The target is a bacterial DUF86 domain-containing protein.

Target sequence: MQRKTAKYLEDIREAAAAIREFVSGRSLADYRCDAMMRSAVERKFEIIGEAVRRIAAHDPETAARIGDQGRIISFRNVLIHGYDLIDDDEVWRVIHDHLPQLESDIGELLSGK

Starting nanobody, numbered sequentially along the chain: QVQLVESGGGLVQAGGSLRLSCAVSGRTSDDYVVGWFRQAPGKEREFVAGIIWMAGLTYVADSAKGRFTISRDNAKNSVYLQMDSLKPEDTALYYCAADSVSAGGSSVKGGNLAYWGQGTQVTVSS

Predicted starting complex, target first:
């Protein structure tokens, strides 16, 4: 694993942990009503997507071990372009349905497995 | 260039189901937004549902929520609109539209999309 790749993996782990902290103890109703929380979560997904994109460009063997890399990069692109298809309920589902697998993949890569 | 061909329209009784297909060819990008729109005679075109291909994120308009589901099939390069519990007011010409996510405009619901199909007629009888 390249040294740049390890830095990007750490950035992903830190951003994912921040999302976890932002939504800890919150409901979907809370998420819908808190624009600051939504903006913070979206920014962290943009950071995650950029890091995954850079790994994919420079270390494709490592990127292949991130099972959802295409989804993650696509989501970042949607966020930065400001598409009117962003459904807050769908972002909430991404946090709960897809973030755990990303965290698992990143943890394995950082542990050297 | 990107080409879109809709199919699956037809005549169905109220309460019935149809599945529309949008075959996407000529893709020059890895990621596309694809939307379904409909237009009844004398009415403005309206957004029905949309999907971000790679992210799998979906959005269904309020008038269709709970009744319509959008999905895609990577192997067939196709997007589907599953329409259940159809009502006479769903009668319209249904269009598929798409744009590249990297080049796309900010108003998918408003129909700011580069590529459009010819449409497939859906008629729901009482």
């Amino acid at each position: 694993m390249q040294r740049k790749t390890a830095k990007y993996l750490e950035d992903i782990r830190e951003a994912a942990a921040a999302i976890r902290e932002f939504v800890s103890g919150r409901s979907l109703a809370d998420y819908r009503c808190d624009a600051m929380m939504r903006s913070a979560v979206e920014r962290k997904f943009e950071i995650i997507g950029e890091a995954v994109r850079r790994i994919a460009a420079h270390d494709p063997e490592t990127a292949a071990r991130i099972g959802d890399q295409g989804r993650i990069i696509s989501f970042r692109n949607v966020l930065i372009h400001g598409y009117d298809l962003i459904d807050d309920d769908e972002v909430w589902r991404v946090i709960h349905d897809h973030l755990p697998q990303l965290e698992s993949d990143i943890g394995e890569l950082l542990s050297g497995k | 260039q990107v080409q879109l061909v809709e199919s699956g329209g037809g005549l169905v009784q109220a309460g019935g189901s149809l599945r529309l297909s949008c075959a996407v060819s000529g893709r020059t990008s890895d990621d596309y937004v694809v939307g379904w729109f409909r237009q009844a005679p004398g009415k403005e075109r309206e957004f029905v549902a949309g999907i971000i291909w790679m992210a799998g994120l979906t959005y269904v308009a309020d008038s269709a929520k709970g009744r319509f589901t959008i999905s895609r099939d990577n192997a067939k390069n196709s997007v589907y609109l599953q329409m259940d519990s159809l009502k006479p007011e769903d009668t319209a010409l249904y269009y598929c539209a798409a744009d590249s996510v990297s080049a796309g405009g900010s108003s998918v619901k408003g129909g700011n999309l580069a590529y459009w199909g010819q449409g497939t007629q859906v008629t729901v009888s009482s």

All structures and binding effects described here came from computer predictions and should not be taken as laboratory results.

Trial 1 made three edits in the binder's CDR2: M54→L, L57→V and T58→R. The variant was predicted to bind better and became the parent. T58 had only grazed the target's E90, whereas R58 packed against it and formed a salt bridge and a backbone hydrogen bond with it. Pairing a long, positive side chain with that acid plausibly helped, despite the like charge of the target's R93 nearby. The shorter V57 kept the target's F75 but let go of E90, L54 lay against the target's G70 as methionine had, and the binder's A55 gained contact with F75.

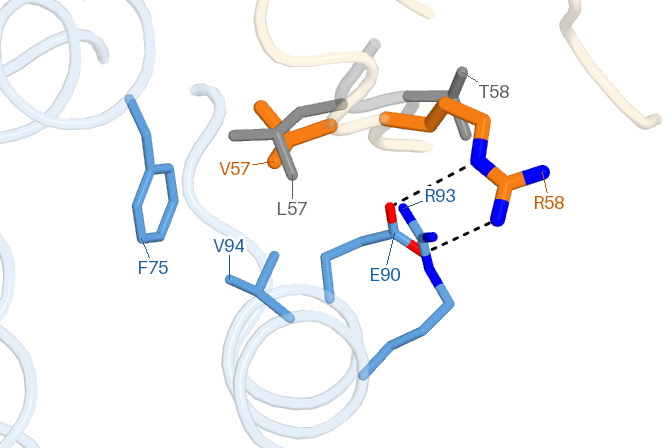
L57→V and T58→R beside the target's F75, E90, R93 and V94, with old side chains in gray, new ones in orange and target residues in blue. The close-ups each come from a single predicted structure, whose polar contacts are dashed; only those that persist from model to model count as bonds in the text.

Trial 2 combined V33→N, L54→F, S100→P and S102→G. Predicted binding was far weaker, and the model could no longer place the nanobody reliably. In the parent, L54 rested on the target's G70, where a rigid aromatic ring may fit poorly, and S100 made a backbone hydrogen bond with the target's Y83. Proline and glycine could also have reshaped CDR3. With no dependable structure, these explanations could not be told apart.

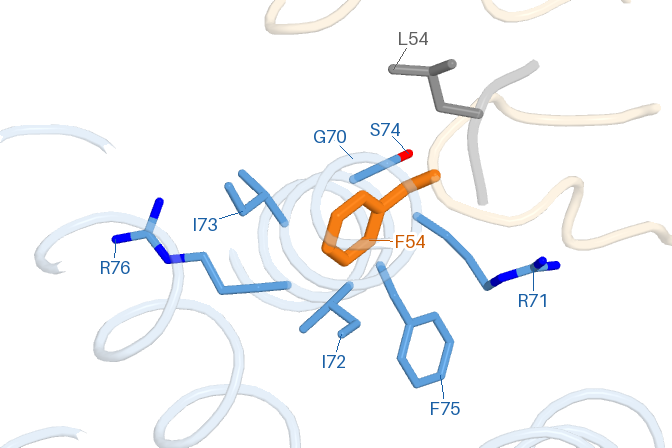
L54→F overlaid on the parent's pose, near the target's G70, R71, S74 and F75.

Trial 3 tried A55→V, S100→G, S107→Y and V108→K, and ranked much worse, with no trustworthy binding pose. The binder's A55 had nestled against S74 and F75 on a target helix, perhaps leaving little room for a branched side chain. Its V108 had packed on the target's Y83 and L85, a nonpolar setting that would be expected to disfavor lysine. The other edits replaced serines near the same target loop.

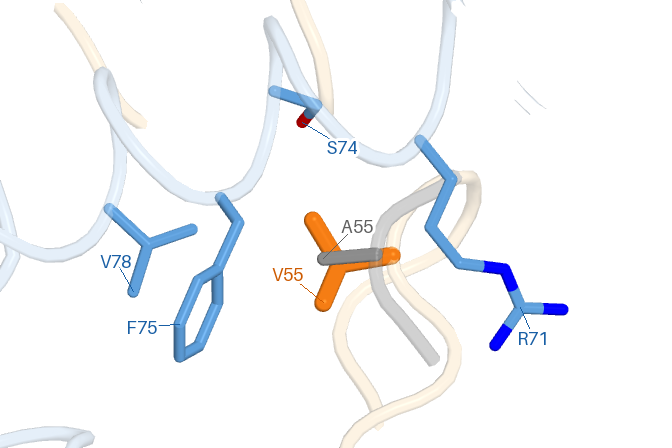
A55→V with the target's R71, S74, F75 and V78.

In trial 4, R58→V and K109→S were expected to reduce affinity sharply, and the position of the binder became uncertain. Each edit removed a positive side chain from beside a target acid. R58 had formed the salt bridge with E90, while K109 in CDR3 had packed against D84 and hydrogen-bonded with it. Neither valine nor serine offers that reach or charge, though the cost of each loss was not separated.

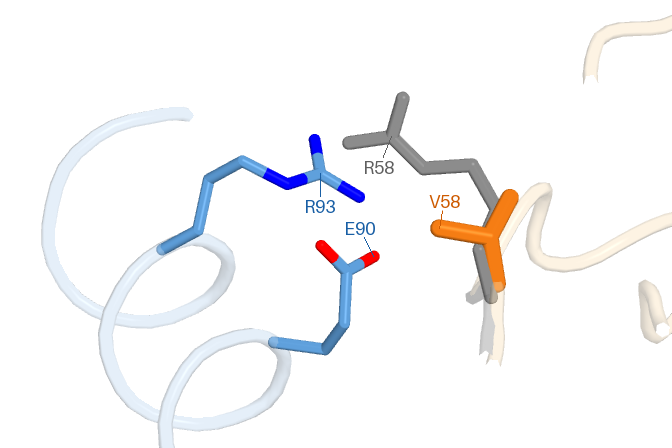
R58→V overlaid on the parent's pose, next to the target's E90 and R93.

Trial 5 introduced I52→D, Y59→E, G104→K and V108→W. This was expected to be a far weaker binder, and no convincing complex emerged. The binder's I52 had covered the target's V78 and L85, and its Y59 had lain on L85 and D87. Acids at these positions would bury charge against hydrophobic groups, and E59 might also repel D87. Meanwhile, tryptophan added considerable bulk where a valine had met the target's loop.

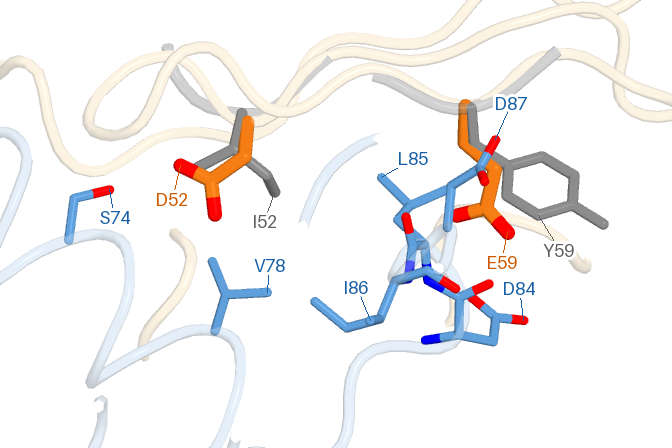
I52→D and Y59→E overlaid on the parent's pose, with the target's V78, D84, L85, I86 and D87.

Trial 6 paired I51→V with V108→R and was predicted to bind much worse, again without a reliable pose. The first edit trimmed a binder residue that scarcely reached the target's L85. The second replaced a valine that packed on the target's Y83 and L85 and made a backbone hydrogen bond with D84. That made V108→R the likelier cause: even with an acid next door, this site seemed to suit a compact, nonpolar residue.

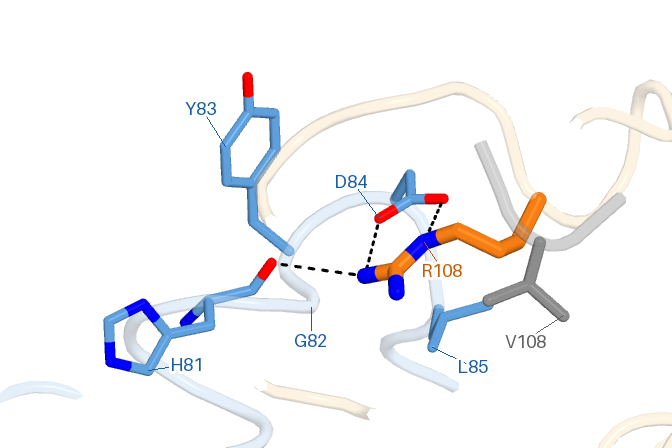
V108→R beside the target loop running from H81 to L85.

With D31→T and I52→Y in trial 7, predicted binding was far weaker and the binding mode was unresolved. The binder's D31, in CDR1, had hydrogen-bonded to the target's S74, a bond that threonine might not reproduce. Tyrosine brought a ring and a polar hydroxyl to where I52 had met the target's V78 and L85. Either change could have been responsible.

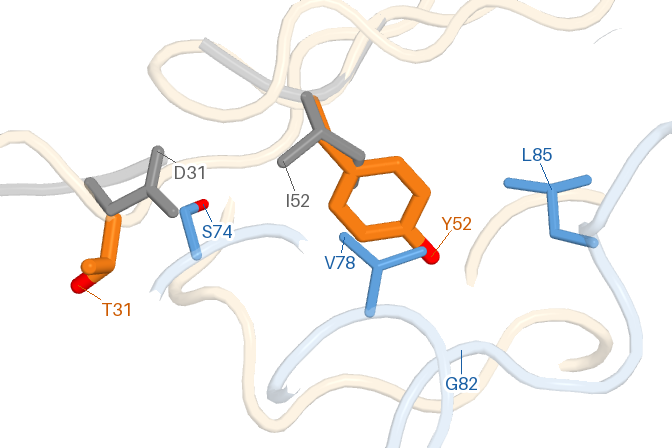
I52→Y and D31→T near the target's S74, V78, G82 and L85.

Trial 8 tested G50→A, I52→V and L54→P. It ranked about level with the parent, which was retained. The smaller V52 held the target's V78 but lost L85, P54 leaned on the target's S74 instead of G70, and A50 stayed marginal. Elsewhere, the binder's D31 and V101 picked up the target's N77, and Y59 reached I86. In exchange, the binder's F47 lost L85, while S100 and V108 lost their hold on Y83. The gains and losses apparently balanced.

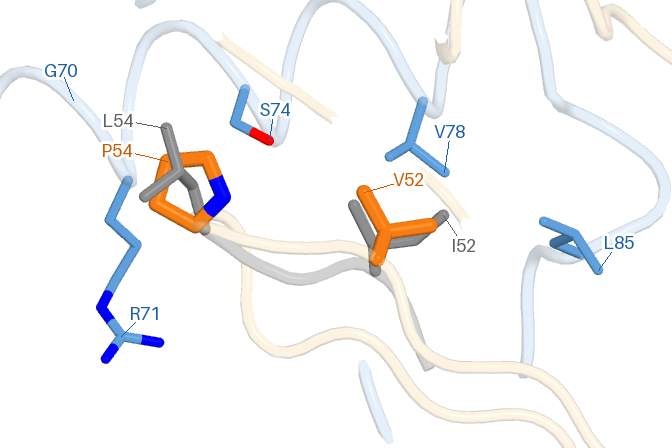
I52→V and L54→P with the target's G70, R71, S74, V78 and L85.

Trial 9 replaced three glycines through G56→L, G104→D and G105→D, and the result was expected to be a weaker binder. None of the new side chains made a firm contact: L56 skimmed the target's R71, E90 and R93, and the aspartates only brushed its H81. Although the binder's V101 gained the target's N77, L54 left G70, and R58 lost its packing and backbone hydrogen bond with E90. A side chain at position 56 may have nudged CDR2 out of place.

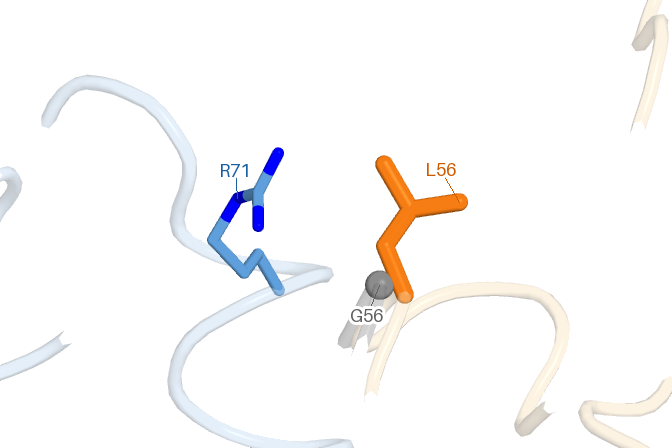
G56→L next to the target's R71.

Trial 10, with L54→V, S106→N and V108→L, ranked far worse and yielded no dependable pose. In the parent, L54 touched the target's G70, and S106 lay at the fringe of G82 and D84. Leucine kept position 108 hydrophobic, but is longer and differently branched than the valine that had fitted against the target's Y83 and L85. Shape may therefore matter there as well as polarity, although the accompanying edits left this unproven.

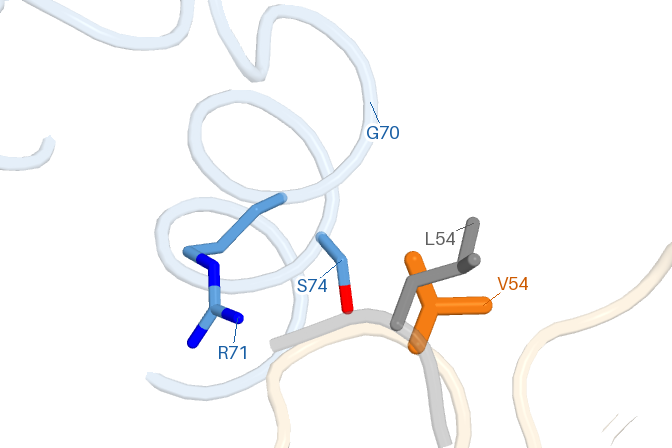
L54→V near the target's G70, R71 and S74.

Trial 11 made I52→F and S107→R. The pair was expected to enhance affinity, and both edits passed into the new parent. F52 packed on the target's V78 and L85 like the isoleucine before it, plausibly covering them more fully. Since it tolerated a ring, this site may have objected to tyrosine's hydroxyl in trial 7, unless D31→T caused that drop. R107, like the serine it replaced, hardly touched the target's D84, so any attraction was probably loose. The binder's D31 gained a hydrogen bond to N77, Y59 reached I86, and L54 shifted from G70 to S74, while S100 and V108 lost contacts with the target's Y83.

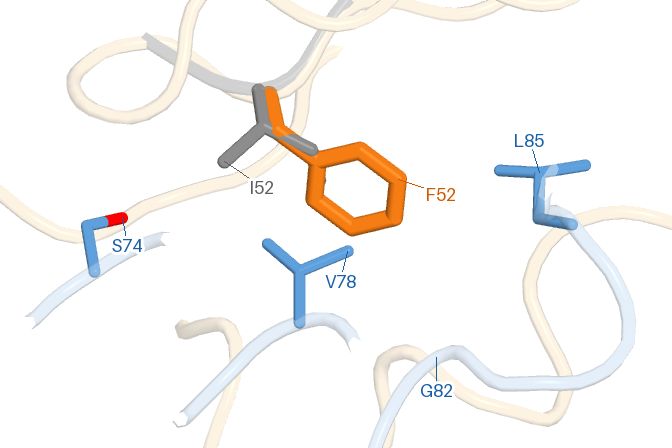
I52→F among the target's S74, V78, G82 and L85.

Trial 12 brought A55→S, G56→F and V101→P. The variant was predicted to bind far worse and could not be placed with confidence. The binder's A55 had packed on the target's S74 and F75, G56 had made a backbone hydrogen bond with R93, and V101 had rested on N77 and V78. Added polarity at 55, bulk at 56 or a constrained backbone at 101 could each have disturbed this close fit to the target's helices.

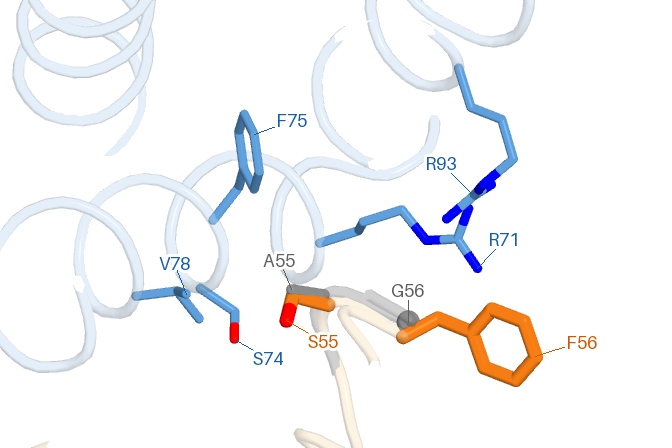
A55→S and G56→F with the target's R71, S74, F75, V78 and R93.

For trial 13 the edits were Y59→H and S106→T, and predicted binding was weaker. Y59 had stretched across the target's L85, I86 and D87, but the smaller histidine covered only L85. S106 had packed on the target's Y83 and shared a backbone-to-backbone hydrogen bond with H81, and threonine kept neither. New backbone hydrogen bonds linking the binder's V108 and K109 with the target's D84 apparently did not compensate.

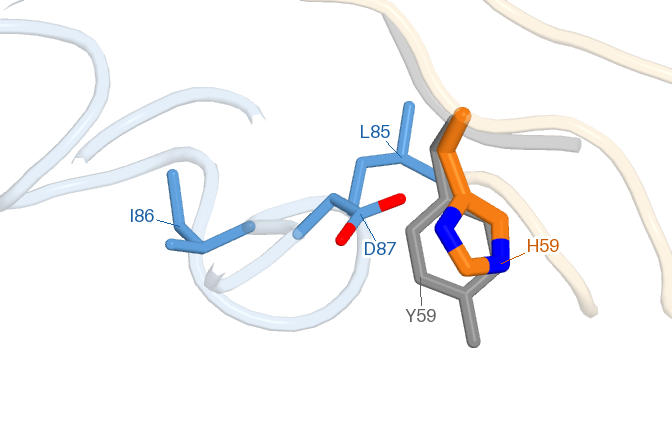
Y59→H against the target's L85, I86 and D87.

Trial 14 combined Y32→L, W53→T, G105→R and G110→N. It ranked better, and this variant took over as the parent. The edited residues' own contacts did not explain why: positions 32 and 53 had no lasting contact before or after, R105 only grazed the target's Y83, and N110 only grazed D84. The benefit may have been indirect, through loop shape. The binder's F52 now packed on Y83, and V101 and G104 formed backbone hydrogen bonds with it. The binder's R72 also ceased to sit near the target's like-charged R71, though D31 lost its bond to N77.

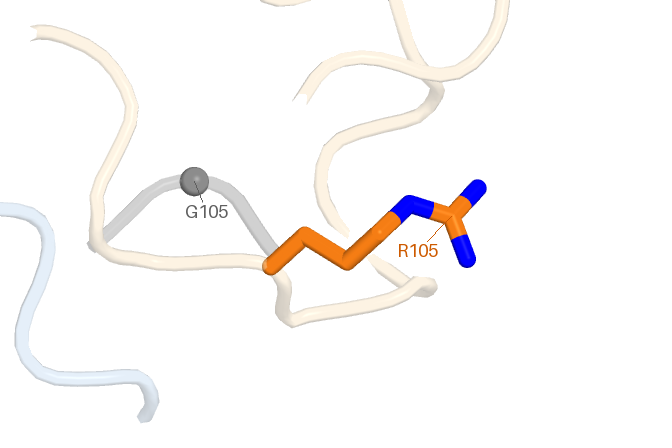
G105→R, with the old binder overlaid on the new pose and no target residue close enough to be drawn.

Trial 15 tried D31→E, L54→S, A55→R and Y59→L, which together were expected to reduce affinity greatly. No reliable complex was obtained. The binder's D31, L54 and A55 had all met the target's S74, so that spot was altered from several sides at once. Arginine was a particularly large substitute for an alanine tucked against the helix, and it brought positive charge near the target's R71. Leucine probably also lacked the span of Y59 across the target's L85, I86 and D87.

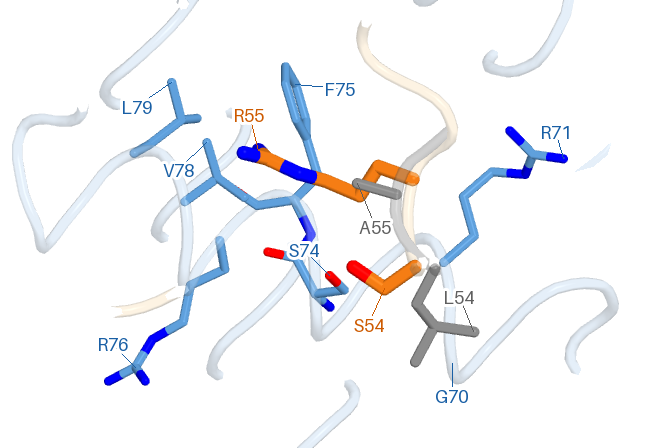
A55→R and L54→S overlaid on the parent's pose, with the target's G70, R71, S74, F75 and V78.

Trial 16 made D31→N, V33→I, F52→S and G56→D. This was expected to be a much weaker binder, and its pose was uncertain. F52 had bridged the target's V78, Y83 and L85, a hydrophobic surface that serine would leave largely uncovered. The edits also changed the binder's hydrogen-bonding partners for the target's S74 and R93, at positions 31 and 56 respectively. V33 had been only peripheral.

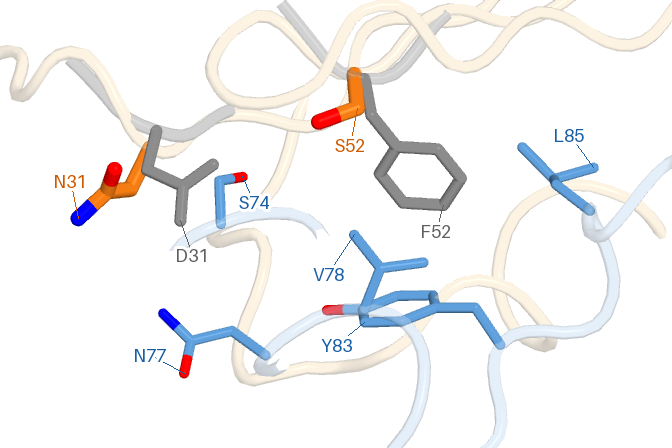
F52→S and D31→N overlaid on the parent's pose, near the target's S74, N77, V78, Y83 and L85.

In trial 17, L54→R, V57→L, R58→S and R105→G gave far weaker predicted binding. R54 still lay on the target's G70 and S74, L57 added V78 to its contacts, and G105 made backbone hydrogen bonds with H81 and D84. The binder's S106 also gained a bond to D84. However, S58 kept only the backbone hydrogen bond with the target's E90, giving up the salt bridge and packing. The binder's F52, A55 and Y59 lost Y83, F75 and I86 respectively. Losing R58 was a plausible cause, consistent with trials 1 and 4, though it was never changed alone.

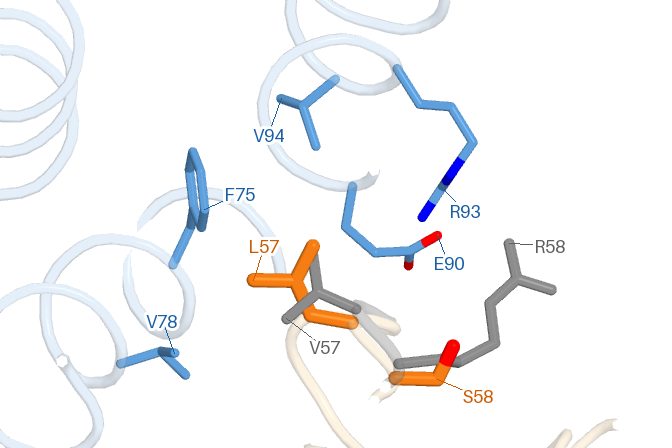
V57→L and R58→S with the target's F75, V78, E90, R93 and V94.

The best design overall came from trial 14. It carried Y32→L, I52→F, W53→T, M54→L, L57→V, T58→R, G105→R, S107→R and G110→N, and was predicted to bind far better than the starting nanobody, with a confidently modelled interface.

Final sequence: QVQLVESGGGLVQAGGSLRLSCAVSGRTSDDLVVGWFRQAPGKEREFVAGIFTLAGVRYVADSAKGRFTISRDNAKNSVYLQMDSLKPEDTALYYCAADSVSAGRSRVKNGNLAYWGQGTQVTVSS

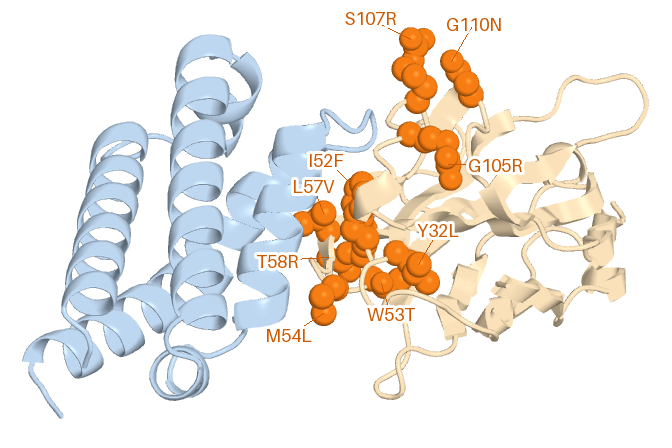
The whole final complex, with the target in pale blue, the binder in pale orange and the side chains that differ from the start as orange spheres.

Against this target, the predictions favor nonpolar cover for its V78, Y83 and L85, supplied by the binder's F52, V101 and V108 with support from F47. They favor a broad aromatic residue, Y59, across the target's L85 to D87, and long positive side chains at its acids: R58 for E90 and K109 for D84. Along the target's helices, the preferred binder residues are small, with A55 and V57 against F75 and G56 beside R93, while D31 hydrogen-bonds to S74. Position 54 appears more forgiving, and CDR3 seems best left in a shape that lets its backbone bond with the target's Y83 and D84.

The predictions argue against polar or charged residues at binder position 52, larger ones at 55, 56 or 108, smaller ones at 59, and removing the positive charge at 58 or 109. Variants that replaced D31 or put proline in CDR3 also fared poorly. Because every trial bundled several edits, these preferences are inferences from recurring patterns, and none was established for a single residue.